Engineer: The starting design is a 94-residue minibinder against a HEPN domain-containing protein from the TACK group.

Target: MHRAEAEKLLSRSRKFADAAEFHFMRGDYDLSVFNIEQALQLFLKAMLLKNGVDFPKTHSVGKLFIILGECLGKEQQFTEFSEKHALEFASLEDAYISSRYFPREFTRKEAESLGTFFSEVKKFVQQHTGEGGA

Starting design: SAAHDRFHSNAVDRVKRVYKPVPEDKKENFQRVMDSYLARVKGAGSGEGAATVAYEMADAIVEALKPIIDDDFHDMFARALRRQIERLVARLLQ

Computed backbone of the complex, before any changes:
């Protein structure tokens, strides 16, 4: 049973989301987006665990999202969402890589849009699982 | 030109920050990749020549890192670096 582990990941996801808002308000947009990426990665891993799937050997938010759609039997809906939001998923991947490996400067507008995107992903996943993410 | 040299020096500094968490026994290989990038950028001049070198260096960096980092991370790095180079090229060709 993975529910206790999933709830720990969700708690950490909320802490990253809070940190993203803090950095956004300070004008540290690169740190804001990095924290959004971490929050979403942990959220998706938690949803996989809640659905009885040990999360895969990937840290890619895009891959985790597609895998979640597969385990829910909703591949088409998740693929369509992924294609519609391909730029946002790529931007979060940039943030994950750039925080460790090369600079990628995010604008205020990009950080704001990616914060909205994080909320949109959580809402989309909730609608397709029947479970409330945070 | 001096503006072009400053731009390329900034790009090299950005790539060097990528390699900060490199294991100690791999740092010499990373330094060679960094030095090669700087030399090629300096030799390319500006415009489309610099764009060609930037794409070639992105491919060389990705290939050089493949035996050093795990496959999942390498795939993400390759995509992200390619996008960064495309942004750089777009600015060079304006």
């Amino acid at each position: 049973m993975h529910r206790a582990e999933a709830e720990k990941l969700l708690s950490r996801s909320r802490k990253f989301a809070d940190a993203a808002e803090f950095h956004f308000m300070r004008g540290d947009y690169d740190l804001s987006v990095f924290n959004i990426e971490q929050a979403l990665q942990l959220f998706l891993k938690a949803m996989l665990l809640k659905n009885g799937v040990d999360f895969p050997k990937t840290h890619s938010v895009g891959k985790l999202f597609i895998i979640l759609g597969e385990c829910l039997g909703k591949e088409q809906q998740f693929t369509e969402f992924s294609e519609k939001h391909a730029l946002e998923f790529a931007s979060l991947e940039d943030a994950y890589i750039s925080s460790r490996y090369f600079p990628r400067e995010f604008t205020r507008k990009e950080a704001e849009s990616l914060g909205t995107f994080f909320s949109e992903v959580k809402k989309f996943v909730q609608q397709h699982t029947g479970e409330g993410g945070a | 030109s001096a503006a072009h040299d400053r731009f390329h020096s900034n790009a090299v500094d950005r790539v060097k920050r990528v390699y900060k968490p490199v294991p100690e026994d791999k740092k010499e290989n990373f330094q060679r990749v960094m030095d090669s990038y700087l030399a090629r950028v300096k030799g390319a001049g500006s415009g489309e020549g610099a764009a060609t070198v930037a794409y070639e260096m992105a491919d060389a960096i990705v290939e050089a890192l493949k035996p050093i980092i795990d496959d999942d991370f390498h795939d993400m790095f390759a995509r992200a670096l390619r996008r960064q180079i495309e942004r750089l090229v777009a600015r060079l060709l304006q």

How does it sit?

Analyst: All structures and binding outcomes here are computed, not measured. The binder lays helix 4 across the target. In the middle, its F73, M76, F77, A80 and L81 cover a patch around target Y96, I97, Y101 and F102. At one end, binder D72 and D75 pair with target K63. Toward the other, binder R79, R83 and R87 meet the target's acidic E93 and D94.

Engineer: Call the best design so far the template, with each step a substitution in it. V41I would impair recognition of the target. True?

Analyst: Not true; recognition is predicted to improve, and I41 enters the template. Neither side chain at this helix 2 position keeps contact with the target. The pose shifts, bringing binder R14 against target F102 and binder R17 against target Y101 and F102, so the benefit is probably indirect.

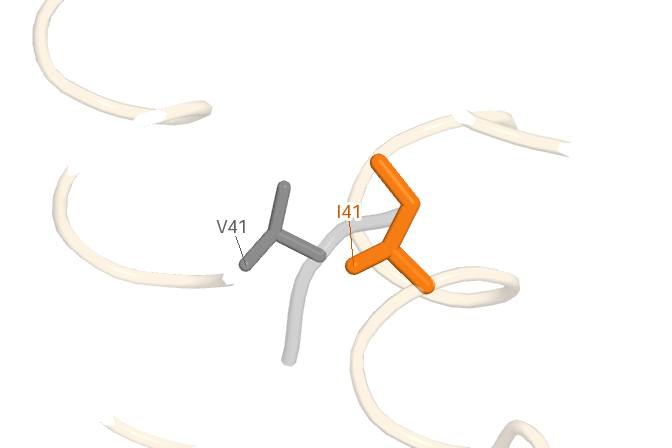
V41I, with the old side chain gray and the new one orange; target residues, blue in close-ups, are too distant to appear here. Dashes in these pictures mark polar contacts in a single prediction; the text counts only contacts that most of the models share.

Engineer: Does the R87Y variant retain less affinity than the template?

Analyst: Yes, it is predicted to retain less. On helix 4, R87 forms a salt bridge with target D94 and rests against target R104 despite their like charges. Tyrosine holds neither contact, so arginine stays.

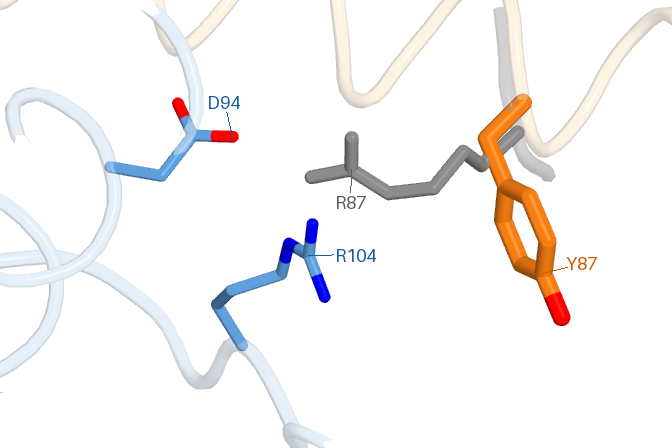
R87Y beside target D94 and R104.

Engineer: Is R87Q expected to increase affinity?

Analyst: No; a decrease is expected. Glutamine is polar but uncharged and loses the same contacts, while binder Q84 loses its hydrogen bond to the target's P103 backbone. Polarity alone seems insufficient here.

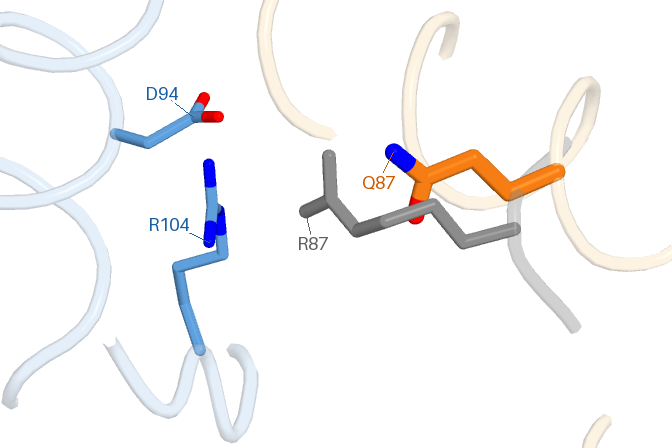
R87Q with target D94 and R104.

Engineer: Would you expect R79E to destabilise the complex?

Analyst: Yes, it is likely to be greatly destabilised. R79, on helix 4, forms a salt bridge with target E93. The variant cannot be placed reliably on the target, so repulsion between the two glutamates is only an inference.

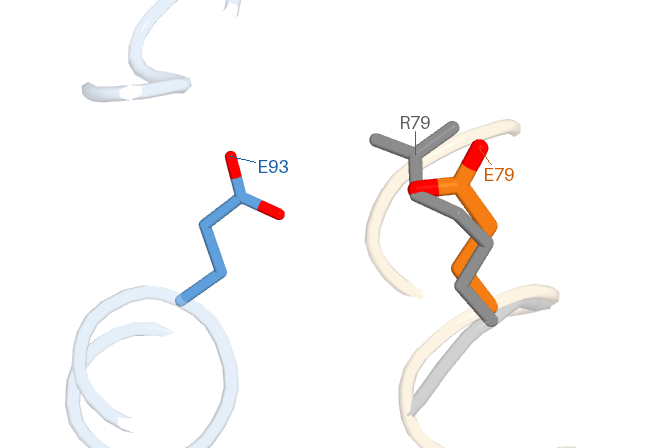
R79E and target E93.

Engineer: Choose one label for M76L: beneficial, detrimental, or neutral.

Analyst: Detrimental, by a large predicted margin. From helix 4, M76 nestles against target S60, E93, Y96 and I97. Leucine trades Y96 for target H59, and binder D72 loses its hydrogen bond to the H59 backbone. A branched side chain may fit less well than flexible methionine.

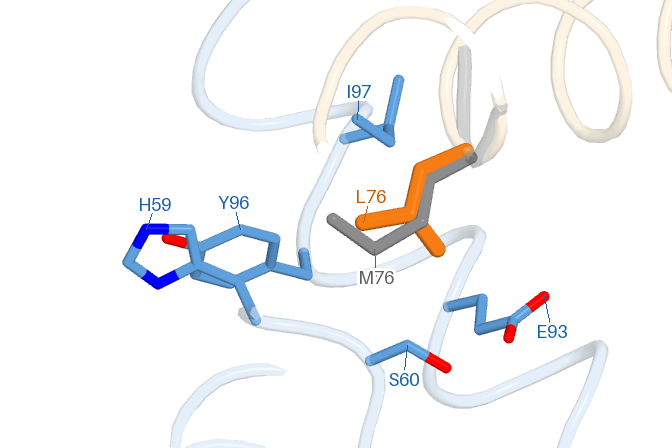
M76L among target H59, S60, E93, Y96 and I97.

Engineer: Assume D72N is introduced. Is binding predicted to drop?

Analyst: Yes, it is predicted to drop. Early in helix 4, D72 hydrogen-bonds to target T58 and the H59 backbone, and pairs with target K63. Neutral asparagine merely rests against T58, and the lost polar contacts probably account for the cost.

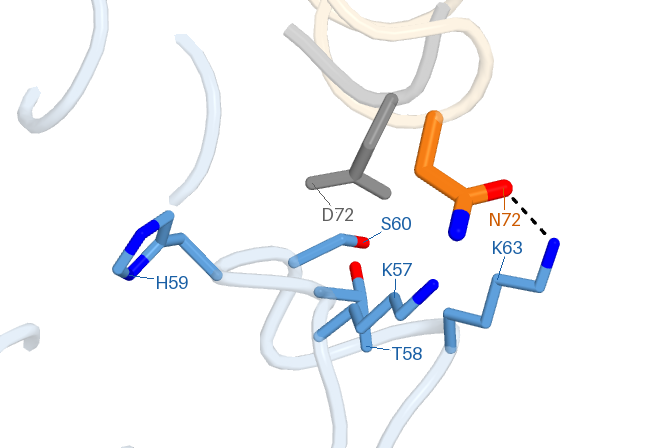
D72N near target T58, H59 and K63.

Engineer: R14I would impair recognition. True?

Analyst: Not true; predicted recognition improves, and I14 joins the template. Arginine on helix 1 lies against target F102, whereas isoleucine only grazes Y101 and F102. Binder Q84 gains contact with target R104, while binder F73 parts from target R100. These changes do not clearly explain the gain.

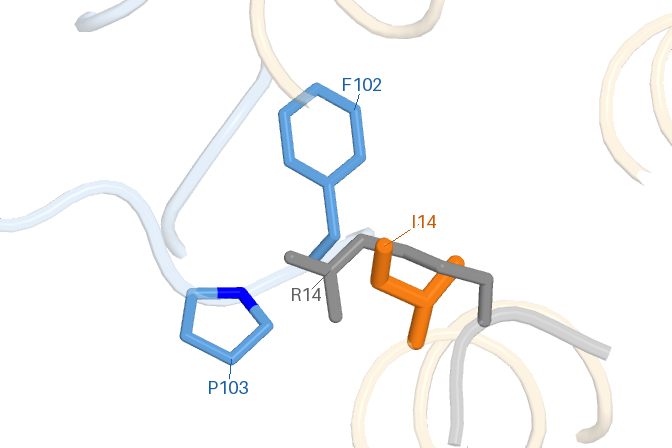
R14I with target F102 and P103.

Engineer: On this template, does R79E retain less affinity?

Analyst: Yes, far less in the prediction. The bridge to target E93 disappears, glutamate finds no lasting partner, and binder D72 loses its hold on target T58 and H59. Both attempts at this charge reversal suggest that an acid is poorly suited opposite E93.

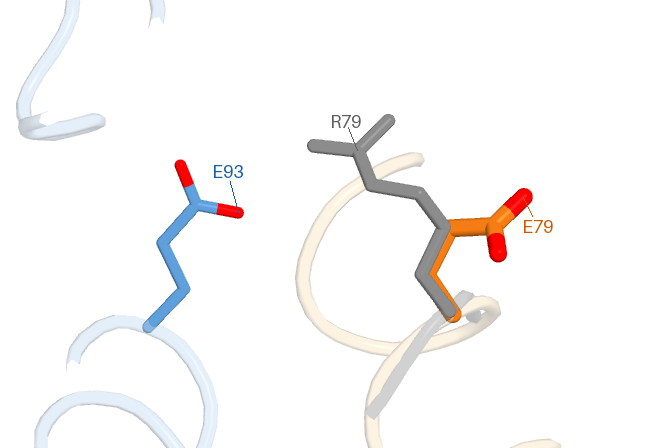
R79E shown with target E93.

Engineer: Is V18L expected to increase affinity?

Analyst: No; little change is expected. On helix 1, the longer leucine settles against target Y101, which valine only brushes. The added contact brings no clear advantage, so V18 stays.

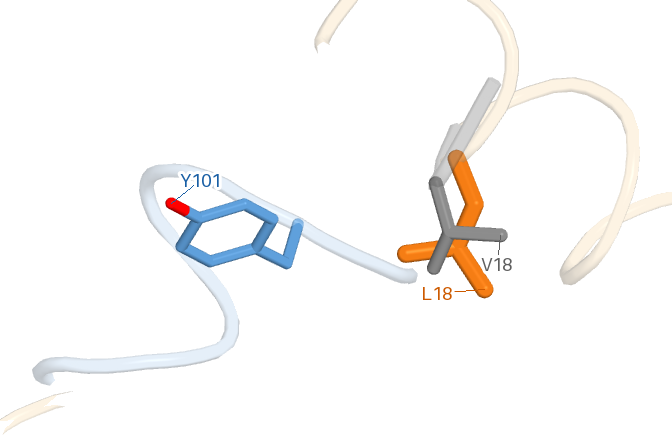
V18L beside target Y101.

Engineer: Would you expect M76L to destabilise the complex with I14 in place?

Analyst: Yes, strong destabilisation is predicted. Leucine now touches the same target residues as methionine, so losing target Y96 cannot explain both results. Target K63 also switches its salt bridge from binder D72 to D75 and lies near binder R79, a like charge. Leucine's shape may disturb how the helix seats.

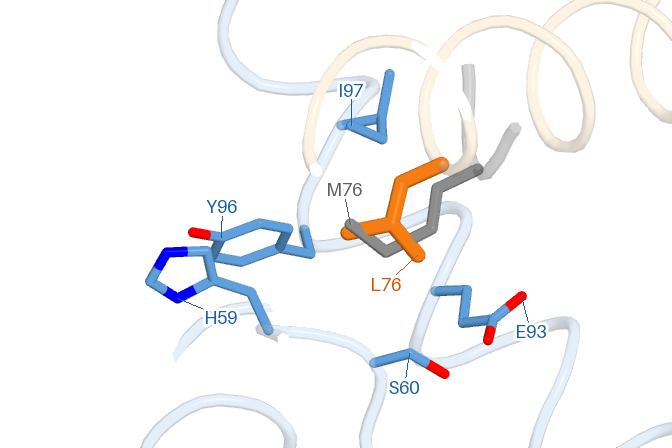
M76L with target H59, S60, E93, Y96 and I97.

Engineer: Choose one label for R17G: beneficial, detrimental, or neutral.

Analyst: Beneficial, as predicted, so G17 is carried forward. Arginine on helix 1 leans on target Y101 and F102, while glycine scarcely reaches Y101. Having no side chain may give that target loop room to settle.

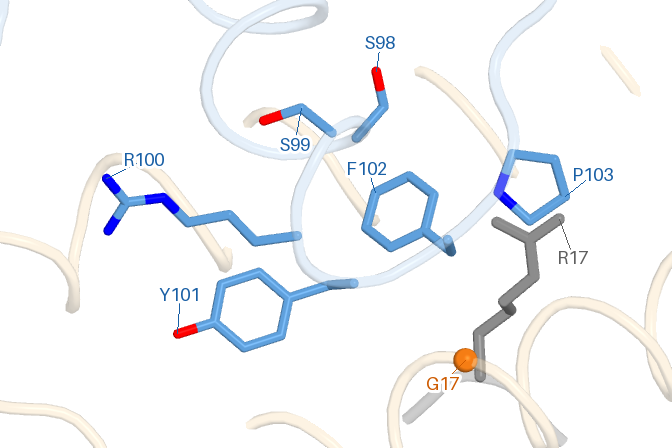
R17G alongside the target stretch from S98 to P103.

Engineer: Assume D72T is introduced. Is binding predicted to drop?

Analyst: No, it is predicted to stay about level, and D72 remains. Threonine gives up the hydrogen bond and packing with target T58 and just skims target K57, while binder F73 gains target H59. In this template D72 already lacks its bonds to target K63 and H59, which may be why replacing it costs less than with D72N.

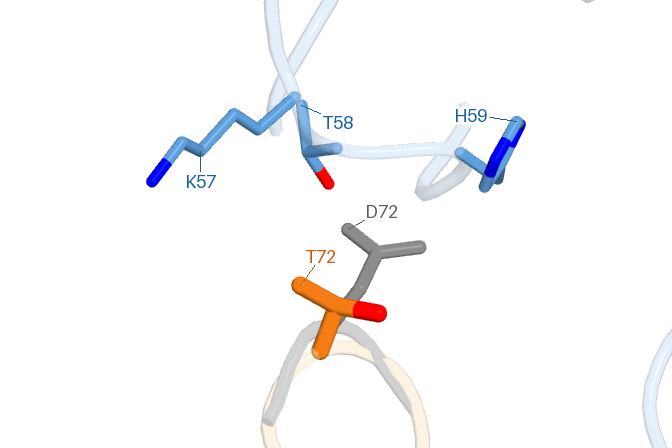
D72T near target K57, T58 and H59.

Engineer: K16R would impair recognition. True?

Analyst: Not true; predicted recognition stays about steady. Both side chains are positive, and neither engages the target consistently from this helix 1 position. The template keeps K16.

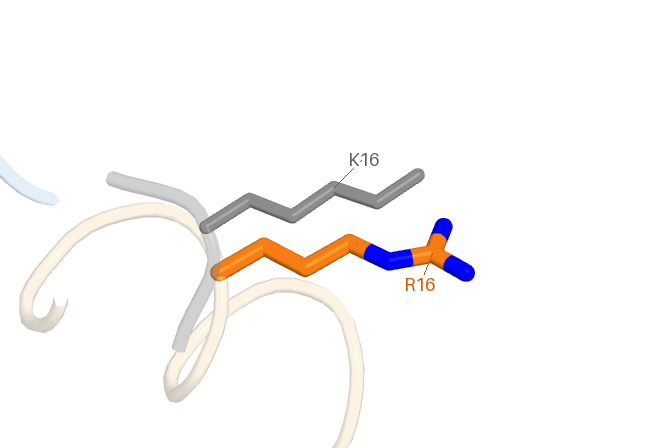
K16R, with no target residue near enough to show.

Engineer: Does the R87S variant retain less affinity than the template?

Analyst: Yes, it is predicted to retain much less. Short, neutral serine keeps neither of arginine's target partners, D94 and R104. Binder Q84 also leaves R104, and binder R83 loses its hydrogen bond to the target's A90 backbone. All three replacements suggest a need for arginine's reach and charge.

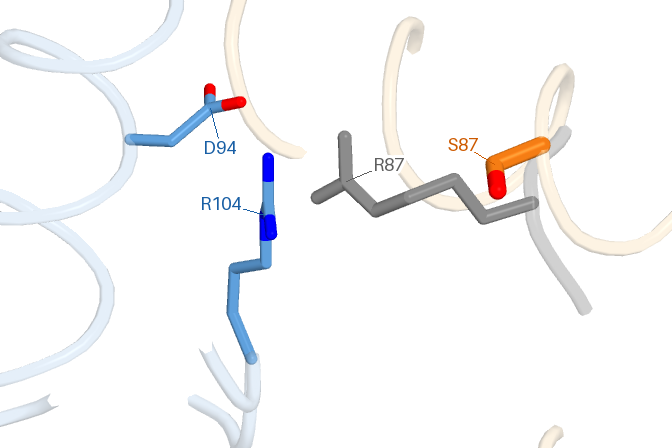
R87S with target D94 and R104.

Engineer: Is L81N expected to increase affinity?

Analyst: No; a large decrease is expected. L81, on helix 4, presses against target F102, which asparagine hardly meets. Binder A80 picks up contact with that ring, but binder Q84 loses target R104. A polar amide is probably poor cover for this hydrophobic surface.

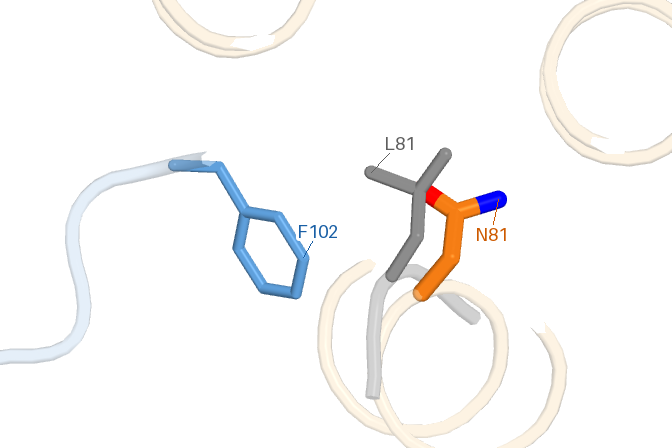
L81N beside target F102.

Engineer: Would you expect G17S to destabilise the complex?

Analyst: Yes, destabilisation is predicted. Serine adds contact with target F102, as does binder V18, but binder P21 loses target Y101 and binder F77 loses target I97. With glycine ahead of both serine and arginine, even a small side chain may crowd this spot.

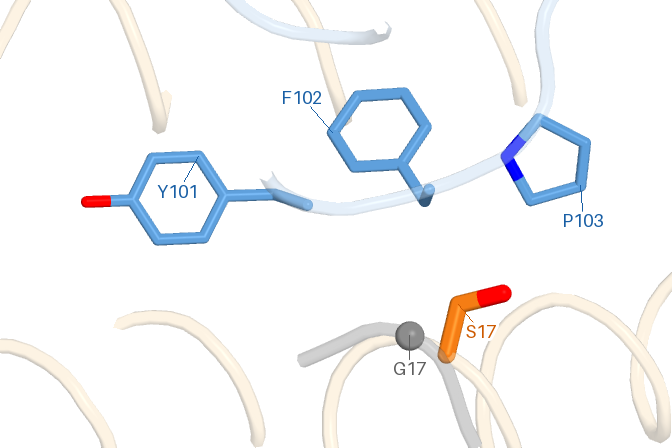
G17S near target Y101, F102 and P103.

Engineer: Choose one label for F73E: beneficial, detrimental, or neutral.

Analyst: Beneficial in the prediction, and E73 enters the template. On helix 4, phenylalanine lies against target Y96, I97 and R100. Glutamate instead hydrogen-bonds to target Y96 and Y101, rests against Y101 and forms a salt bridge with R100. Binder V18 also gains target F102. A carboxylate seems to satisfy polar groups that a phenyl ring mostly just covers.

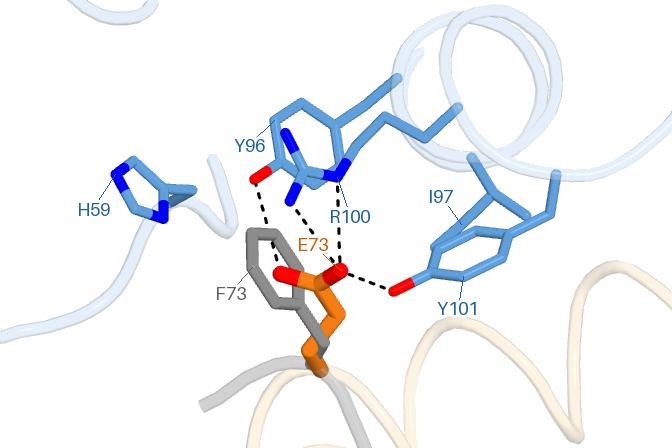
F73E among target H59, Y96, I97, R100 and Y101.

Engineer: Which design ranks highest overall?

Analyst: The one combining R14I, R17G, V41I and F73E. Its predicted binding is far better than the starting design's, and its interface is modelled with confidence.

Final design: SAAHDRFHSNAVDIVKGVYKPVPEDKKENFQRVMDSYLARIKGAGSGEGAATVAYEMADAIVEALKPIIDDDEHDMFARALRRQIERLVARLLQ

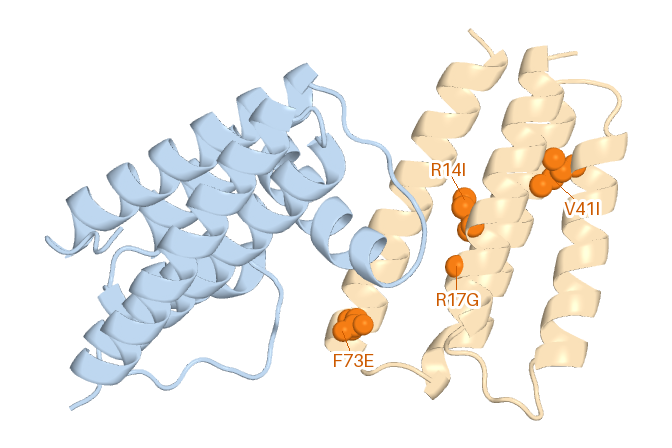
The whole final complex, with the target pale blue, the binder pale orange and the side chains that differ from the start as orange spheres.

Engineer: What does this target want from a binder?

Analyst: The predictions favor a helix with a hydrophobic middle and charged flanks. In the middle, they prefer flexible methionine at binder position 76, against target S60, E93, Y96 and I97, and nonpolar leucine at 81, against target F102. On one flank, they favor arginines at 79 and 87, facing target E93 and D94. Binder R83 bridges both acids and binder F77 covers the hydrophobic patch, though no step tests either.

On the other flank, they favor glutamate at 73 for target Y96, R100 and Y101. Aspartate suits 72, with threonine about equal on one template. Beyond helix 4, they prefer glycine at 17, beside the target's aromatic loop, and isoleucine at 14 and 41, for less evident reasons.

The largest predicted penalties come from an acid at 79, leucine at 76, asparagine at 81 and serine at 87. Tyrosine or glutamine at 87, asparagine at 72 and serine or arginine at 17 are also best avoided.